Mutational analysis of a nanobody designed against ribosomal protein bS6m

The target was the fungal small ribosomal subunit protein bS6m.

Target sequence: MPLYELIGIVRPGKIAEVREIAKTTSTLILNAGGVIRGITNWGTFLLPSPQRRHNAVYHFGHHFIVRFDSSSRTQHAVRRTLGLDPRMIRYSVVKMGSTLDEIKDVAGKAEWAPRPGKI

Starting nanobody sequence: QVKLQESGGGLVQPGGSLRLSCASSVPLLMFPILGWYRQAPGKQRELVAGITGYSDTDYADSVKGRFTISRDDAKNTVFLQMNSLTTEDTAVYYCNARSPFPDDRYNYWGQGTQVTVSS

Predicted complex (target, then binder):
């Protein structure tokens, strides 16, 4: 079962929205038989450029990270769910590996240390 | 335009200490990922220390317990305190600031500062 890392930016101002989105994402993964390795909360940071989402322009966003094991089908469902959420400013899901050797020692907490193939 | 400027390198005896500084021309709150890398002659650039979010630190195994990364958002400066230096720590040290998103151009490097540990 491949390992993925989700990086999401939620509109600022209400921590409850961040918690709700992380819970929805985690529930979707778990109900499909996936595994949550960890959720990391980085907090609110300035965006490189203002982002328009629906009726608002955002200069800041709350960054959170989820590392999870799931099927490719489940990972696509996660992307679709987040893409439809008006509270999401931006998201990205990256496959971290698919074989046991690639994923067996990856921590659930997002770390500074570069992932393989990334600098 | 974002500029990162390292300082504080130099010649030091084994067992000595140095404190590196990385001054940013923009607020550090633009950067959810900050770090120090080093490159010794003939070797690949390697991660030394990183800070994600405001306080979540990680270190290369070779420097754990000896080096400390910190950020001072009021001064727009990232620091690397280096203690108990050995000749293996001789390298050019680079400051890095980036976005976790793989397709961002938001990846800035300083010019480097030389650290030489020699008897």
């Amino acid at each position: 079962m491949p390992l993925y890392e989700l990086i999401g930016i939620v509109r600022p101002g209400k921590i409850a929205e961040v918690r709700e989105i992380a819970k929805t994402t985690s529930t979707l993964i778990l109900n499909a038989g996936g595994v949550i390795r960890g959720i990391t909360n980085w907090g609110t940071f300035l965006l490189p450029s203002p982002q328009r989402r629906h009726n608002a322009v955002y200069h800041f966003g709350h960054h959170f990270i989820v590392r999870f094991d799931s099927s490719s089908r489940t990972q696509h469902a996660v992307r679709r769910t987040l893409g439809l959420d008006p509270r999401m400013i931006r998201y990205s899901v990256v496959k971290m590996g698919s074989t046991l050797d690639e994923i067996k020692d990856v921590a659930g907490k997002a770390e500074w240390a570069p992932r393989p193939g990334k600098i | 335009q974002v500029k990162l400027q390292e300082s504080g390198g130099g010649l030091v005896q084994p067992g000595g200490s140095l404190r590196l500084s990385c001054a940013s021309s923009v607020p550090l709150l633009m950067f959810p990922i900050l770090g120090w890398y080093r490159q010794a002659p003939g070797k690949q650039r390697e991660l030394v220390a990183g800070i994600t979010g405001y306080s979540d630190t990680d270190y290369a195994d070779s420097v754990k317990g000896r080096f400390t990364i910190s950020r001072d958002d009021a001064k727009n400066t990232v620091f690397l305190q280096m203690n108990s230096l050995t000749t293996e720590d001789t390298a050019v040290y680079y400051c890095n600031a980036r976005s976790p998103f793989p397709d961002d151009r938001y990846n800035y490097w300083g010019q480097g500062t030389q650290v030489t540990v020699s008897s």

All structures and effects on binding were predicted computationally, and none was measured.

The P32S mutation in CDR1 (residues are numbered sequentially along each chain) lowered predicted affinity relative to the starting nanobody. Pro32 had rested against the target's Trp42 and Phe45, and with serine the complex could not be modelled reliably. A small polar residue probably offered these aromatic rings a poorer surface, and it may also have loosened a loop that proline had stiffened.

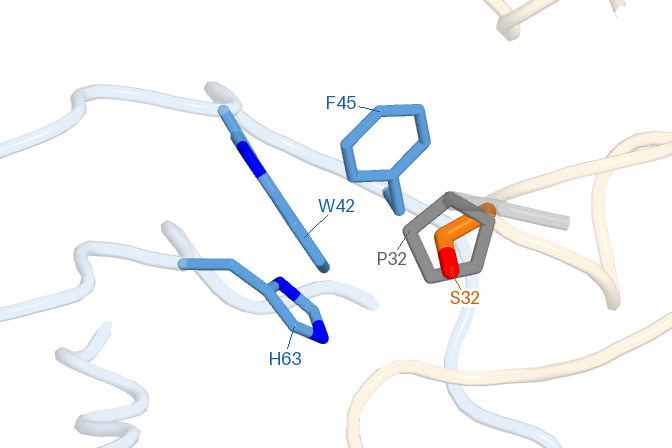
The P32S site with target residues Trp42, Phe45 and His63, showing the old side chain in gray, the new one in orange and the target's residues in blue. Here and below, any dashes link polar atoms that lie close in one sampled model; the discussion ignores those that don't recur across predictions.

With G53E, in CDR2, predicted binding was reduced. Gly53 had only grazed the target's Trp42 and Phe45, and the mutant had no dependable placement on the target. There may have been too little room for a side chain, or the loop may have needed a backbone conformation that glycine adopts most easily.

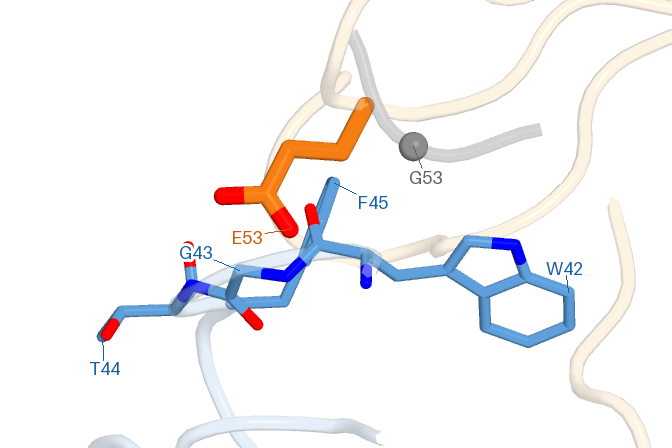
G53E superimposed on the earlier design's pose, with target residues Trp42, Gly43, Thr44 and Phe45.

The CDR1 mutant L29W ranked lower than the starting design. Leu29 had formed a backbone-to-backbone hydrogen bond with the target's Leu46, whereas the mutant's binding mode was uncertain. Tryptophan can make the same backbone bond, so any effect on it was probably indirect, through a change in how the loop sat.

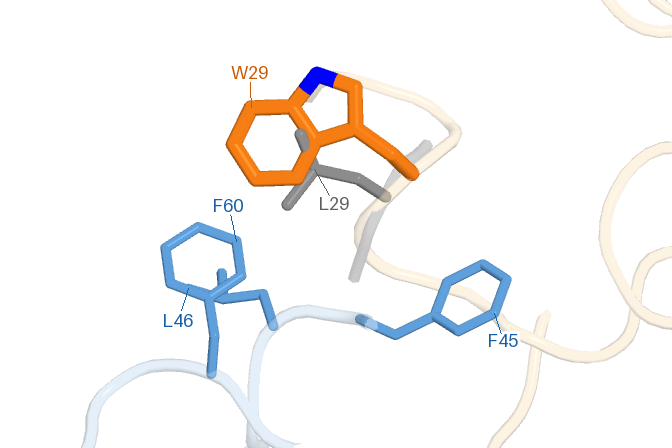
L29W beside target residues Phe45, Leu46 and Phe60.

Predicted affinity fell with I33L. Ile33, in CDR1, had lain against both Trp42 and Trp112 of the target, and no trustworthy arrangement emerged for leucine. The two residues match in size and are similarly hydrophobic, which suggests that the position of the branch mattered for fitting against these rings.

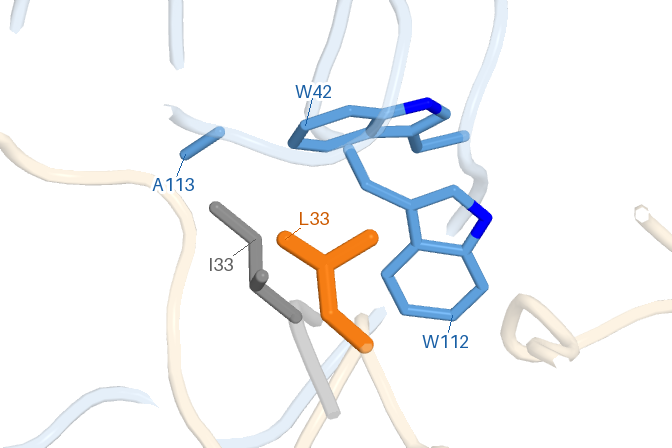
I33L with target residues Trp42, Trp112 and Ala113.

G53I decreased predicted affinity. The light contact of Gly53 with the target's Trp42 and Phe45 gave way to a poorly defined complex. A hydrophobic side chain thus fared no better than glutamate, despite the aromatic neighbours, pointing to space or backbone geometry as the likely constraint.

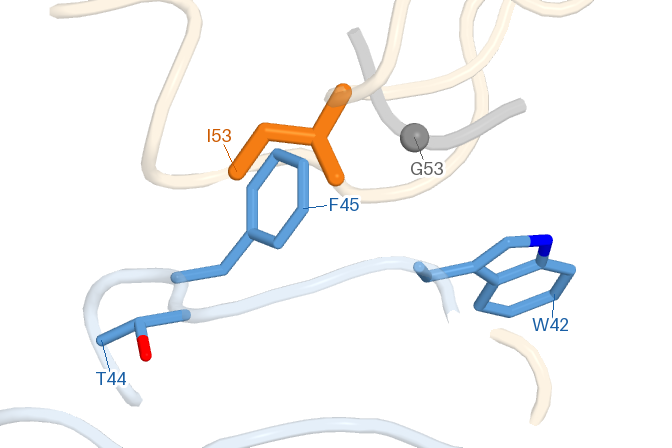
G53I overlaid on the earlier design's pose, beside target residues Trp42, Thr44 and Phe45.

For Y54N, in CDR2, predicted binding was reduced. Tyr54 had hydrogen-bonded to the backbone of the target's Thr44 while leaning on its Phe45, and the mutant could not be positioned with confidence. Asparagine can form hydrogen bonds, but it presumably lacked the reach and the broad ring needed to fill both roles.

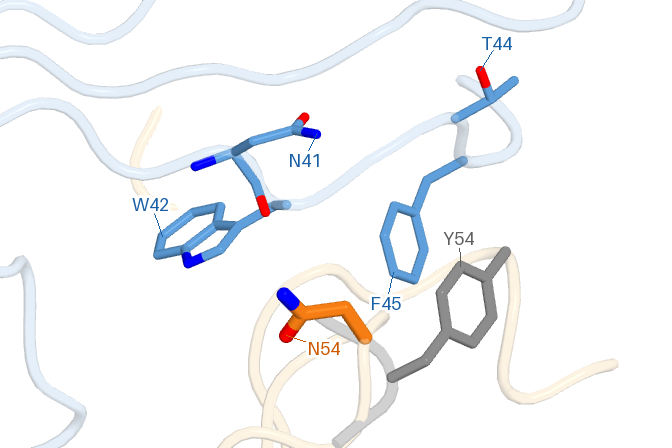
Y54N placed on the earlier design's pose, with target residues Asn41, Trp42, Thr44 and Phe45.

The L29V mutant ranked lower, and the starting sequence remained the working design. The modelled complex was too uncertain to show whether the backbone bond to the target's Leu46 survived. Since both a larger and a smaller hydrophobic residue had lost ground, leucine's particular shape may have helped to seat this part of CDR1.

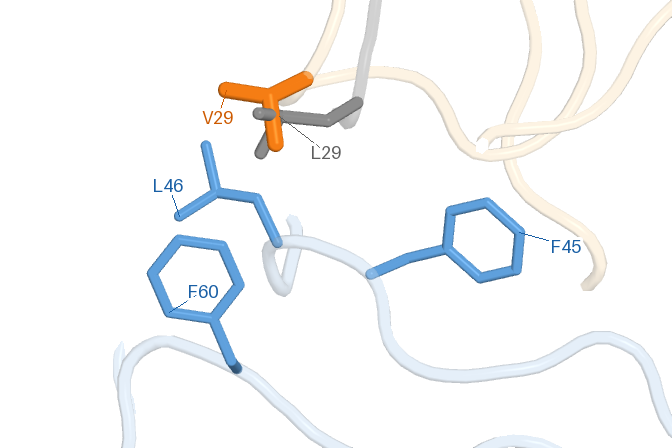
L29V beside target residues Phe45, Leu46 and Phe60.

Predicted affinity rose with D56N, and this CDR2 mutant became the working design. Asp56 had formed a salt bridge with the target's Lys109, while Asn56 stayed against the same lysine without the charge pairing. Surface salt bridges often yield little once the cost of displacing water is paid. Removing a negative charge near the nanobody's own Asp58, which lay close to the target's Glu111, may also have helped.

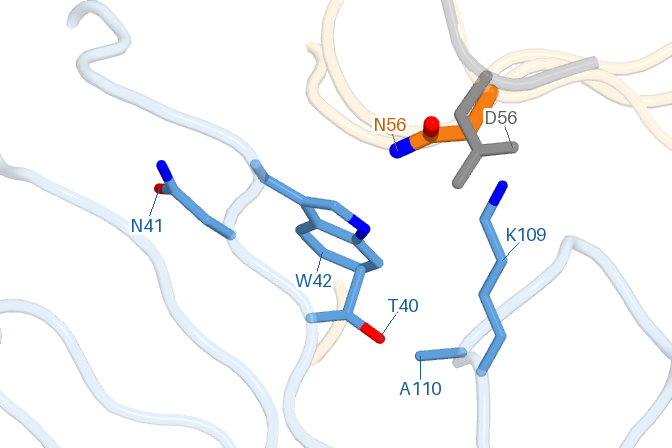
D56N with target residues Thr40, Asn41, Trp42, Lys109 and Ala110.

On this background, G53D caused a large fall in predicted affinity. Where glycine had brushed the target's Trp42 and Phe45, aspartate left the nanobody without a credible bound position. As with glutamate and isoleucine, adding a side chain was probably the underlying problem, perhaps aggravated here by a charge held close to the backbone.

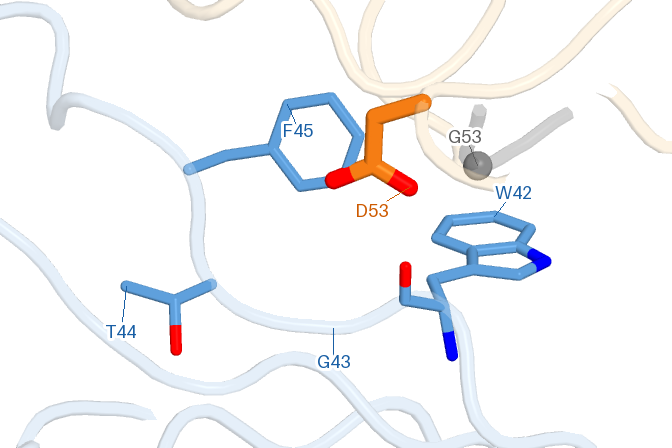
G53D superimposed on the earlier design's pose, with target residues Trp42, Gly43, Thr44 and Phe45.

F31W left predicted binding essentially unchanged and was not carried forward. Phe31, in CDR1, had made only glancing contact with the target's Phe45, and tryptophan did the same. The larger ring was apparently accommodated without finding more target surface to cover.

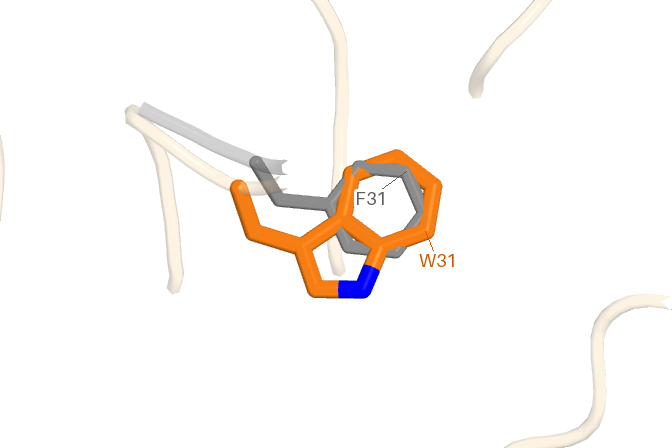
The F31W site, with no target residue near enough to be drawn.

The CDR3 mutant P102I ranked about level with the working design and was set aside. Pro102 had contacted the target's Val94 and Arg115, whereas isoleucine found no consistent partner. Elsewhere, the nanobody's Leu29 gained packing against the target's Leu46 and Phe60. The changes may have offset one another, or the proline contacts may have contributed little.

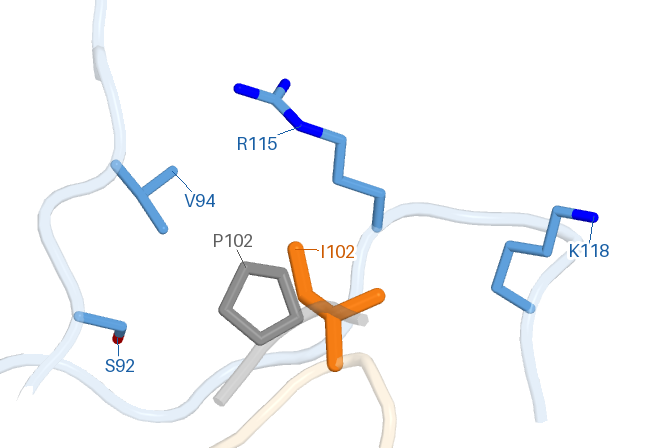
P102I with target residues Ser92, Val94, Arg115 and Lys118.

With F31Y, predicted affinity decreased. Tyrosine skimmed the target's Phe45 just as phenylalanine had, but in CDR3 Tyr106 lost its contact with the target's Pro48. The added hydroxyl may have shifted the loops, although the contacts at position 31 did not themselves explain the result.

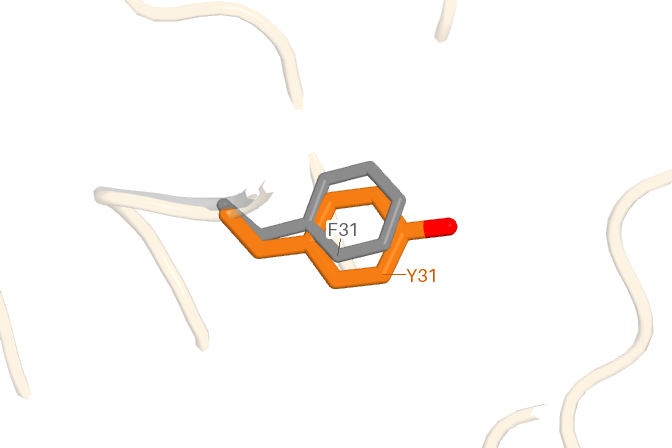
The F31Y site, where no target residue lies close enough to be shown.

Predicted binding was sharply reduced by F31I. No reliable complex was obtained, even though Phe31 had only a marginal contact with the target's Phe45 to lose. Taken with the tryptophan and tyrosine mutants, this suggested a structural role within the nanobody, served best by a largely nonpolar aromatic ring and poorly by a branched aliphatic chain.

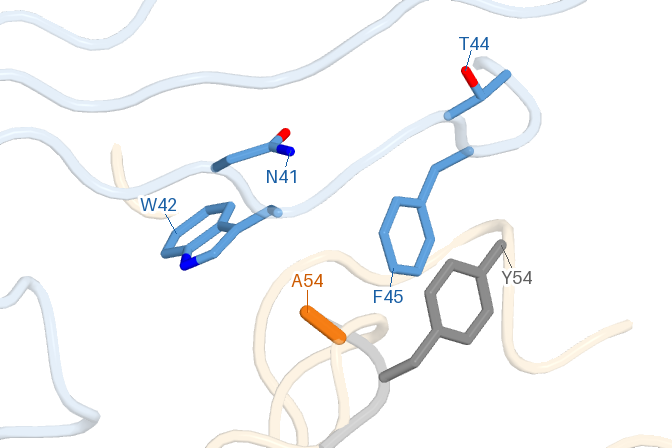
The F31I site, without any target residue in drawing range.

The Y54A mutant ranked far lower than the working design. Alanine removed the ring that had met the target's Phe45 and the hydroxyl available to the backbone of its Thr44, and the binding geometry became uncertain. Together with Y54N, this implied that the tyrosine side chain was an important anchor for CDR2.

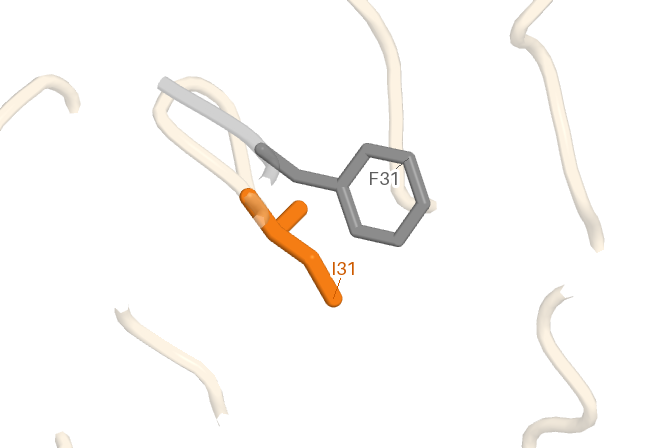
Y54A overlaid on the earlier design's pose, with target residues Asn41, Trp42, Thr44 and Phe45.

D104E, in CDR3, increased predicted affinity and joined D56N in the working design. Asp104 had formed a salt bridge with the target's Arg90, whereas Glu104 paired with the target's Lys118. The extra methylene preserved the charge while adding reach and flexibility, which plausibly let the carboxylate find a better position among these basic residues.

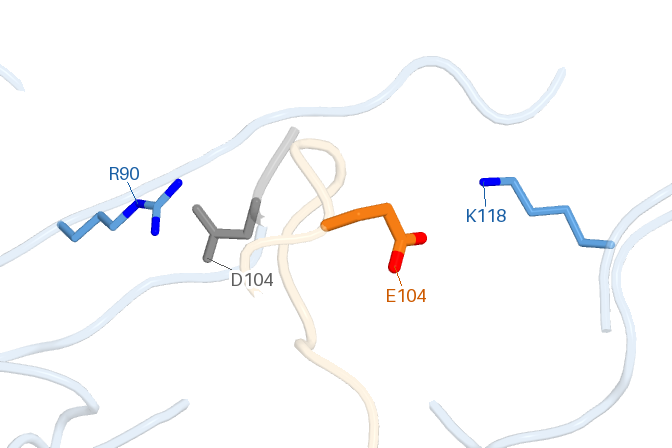
D104E with target residues Arg90 and Lys118.

Predicted affinity fell when Y59K was introduced into CDR2, and the mutation was not kept. Tyr59 had been at the fringe of the target's Trp112, and lysine made no lasting contact. The nanobody's Ile33 gained packing on Trp112, but its Asp58 lost contact with that ring. In CDR3, Pro102 parted from the target's Val94 and Asp103 lost its salt bridge to the target's Arg90. Such scattered changes suggested that the tyrosine influenced how the nanobody sat as a whole.

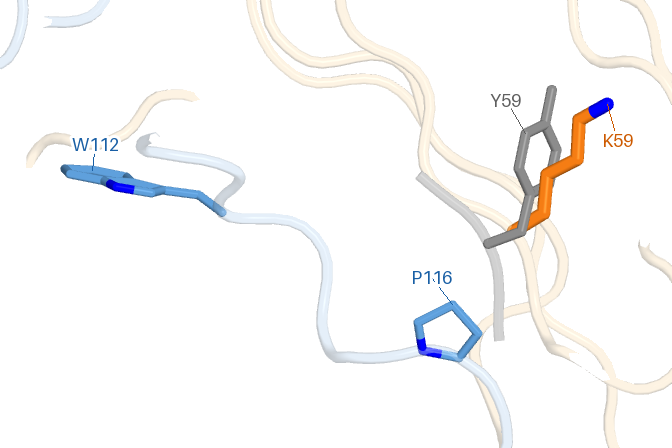
Y59K with target residues Trp112 and Pro116.

S99Y improved predicted binding and was adopted. Ser99, in CDR3, had no stable contact with the target, whereas tyrosine lay against the target's Pro48 and His63 and hydrogen-bonded to the histidine. The nanobody's Ile33, Tyr54 and Glu104 also gained contacts with the target's Trp112, Gly43 and Pro48, respectively. In exchange, Thr52 lost its hydrogen bond to the target's Trp42, Pro102 its contact with Val94, and Asp103 its salt bridge to Arg90. A ring with a polar tip appeared to fill unused space well enough to outweigh these losses.

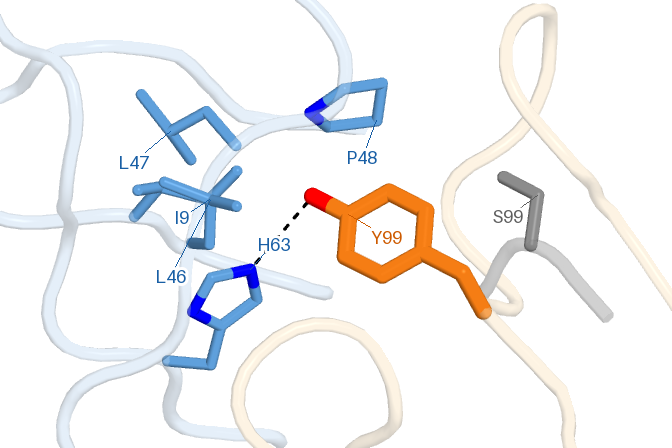
S99Y with target residues Ile9, Leu46, Leu47, Pro48 and His63.

The best design overall was D56N/S99Y/D104E, which ranked far higher than the starting nanobody and had a confidently predicted interface. In this complex Glu104 formed its salt bridge with the target's Arg90 rather than Lys118, and it also hydrogen-bonded to the target's Ser49.

Final nanobody sequence: QVKLQESGGGLVQPGGSLRLSCASSVPLLMFPILGWYRQAPGKQRELVAGITGYSNTDYADSVKGRFTISRDDAKNTVFLQMNSLTTEDTAVYYCNARYPFPDERYNYWGQGTQVTVSS

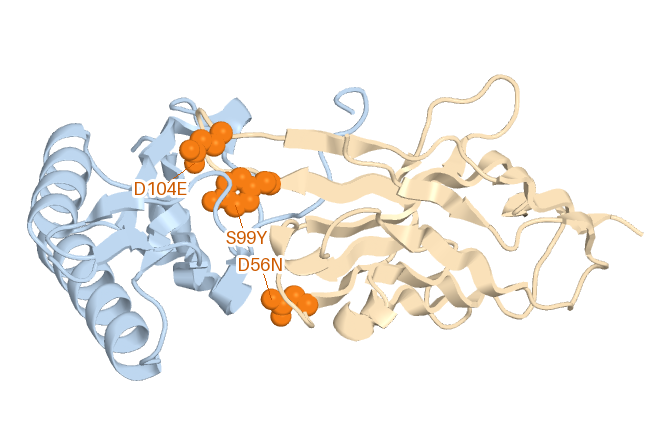
The whole final complex, with the target in pale blue, the nanobody in pale orange and the side chains changed by D56N/S99Y/D104E as orange spheres.

Taken together, the predictions favored a binder that covered the target's aromatic residues Trp42, Phe45 and Trp112 with closely fitting side chains. These were proline at position 32, isoleucine at 33 and tyrosine at 54, the last also bonding to the target backbone at Thr44. Leucine was preferred at 29, where the main chain paired with the target's Leu46. The nanobody's Phe101 covered the target's strand surface around Ile7, Ile9 and Arg90 to Ser92, and its framework residues Tyr37, Arg45, Leu47 and Trp109 met the target's C-terminal loop, although none of these positions was varied.

Around this core, the predictions favored a neutral amide at 56 beside the target's Lys109, the longer acidic side chain at 104 near its Arg90 and Lys118, and a hydrogen-bonding aromatic at 99 against its Pro48 and His63. They disfavored every side chain tried in place of Gly53, shorter residues at 54, and the changes in shape tried at 29, 32 and 33. Sparse contact with the target did not make a position free to change, since predicted affinity also fell with lysine in place of Tyr59 and with tyrosine or isoleucine in place of Phe31.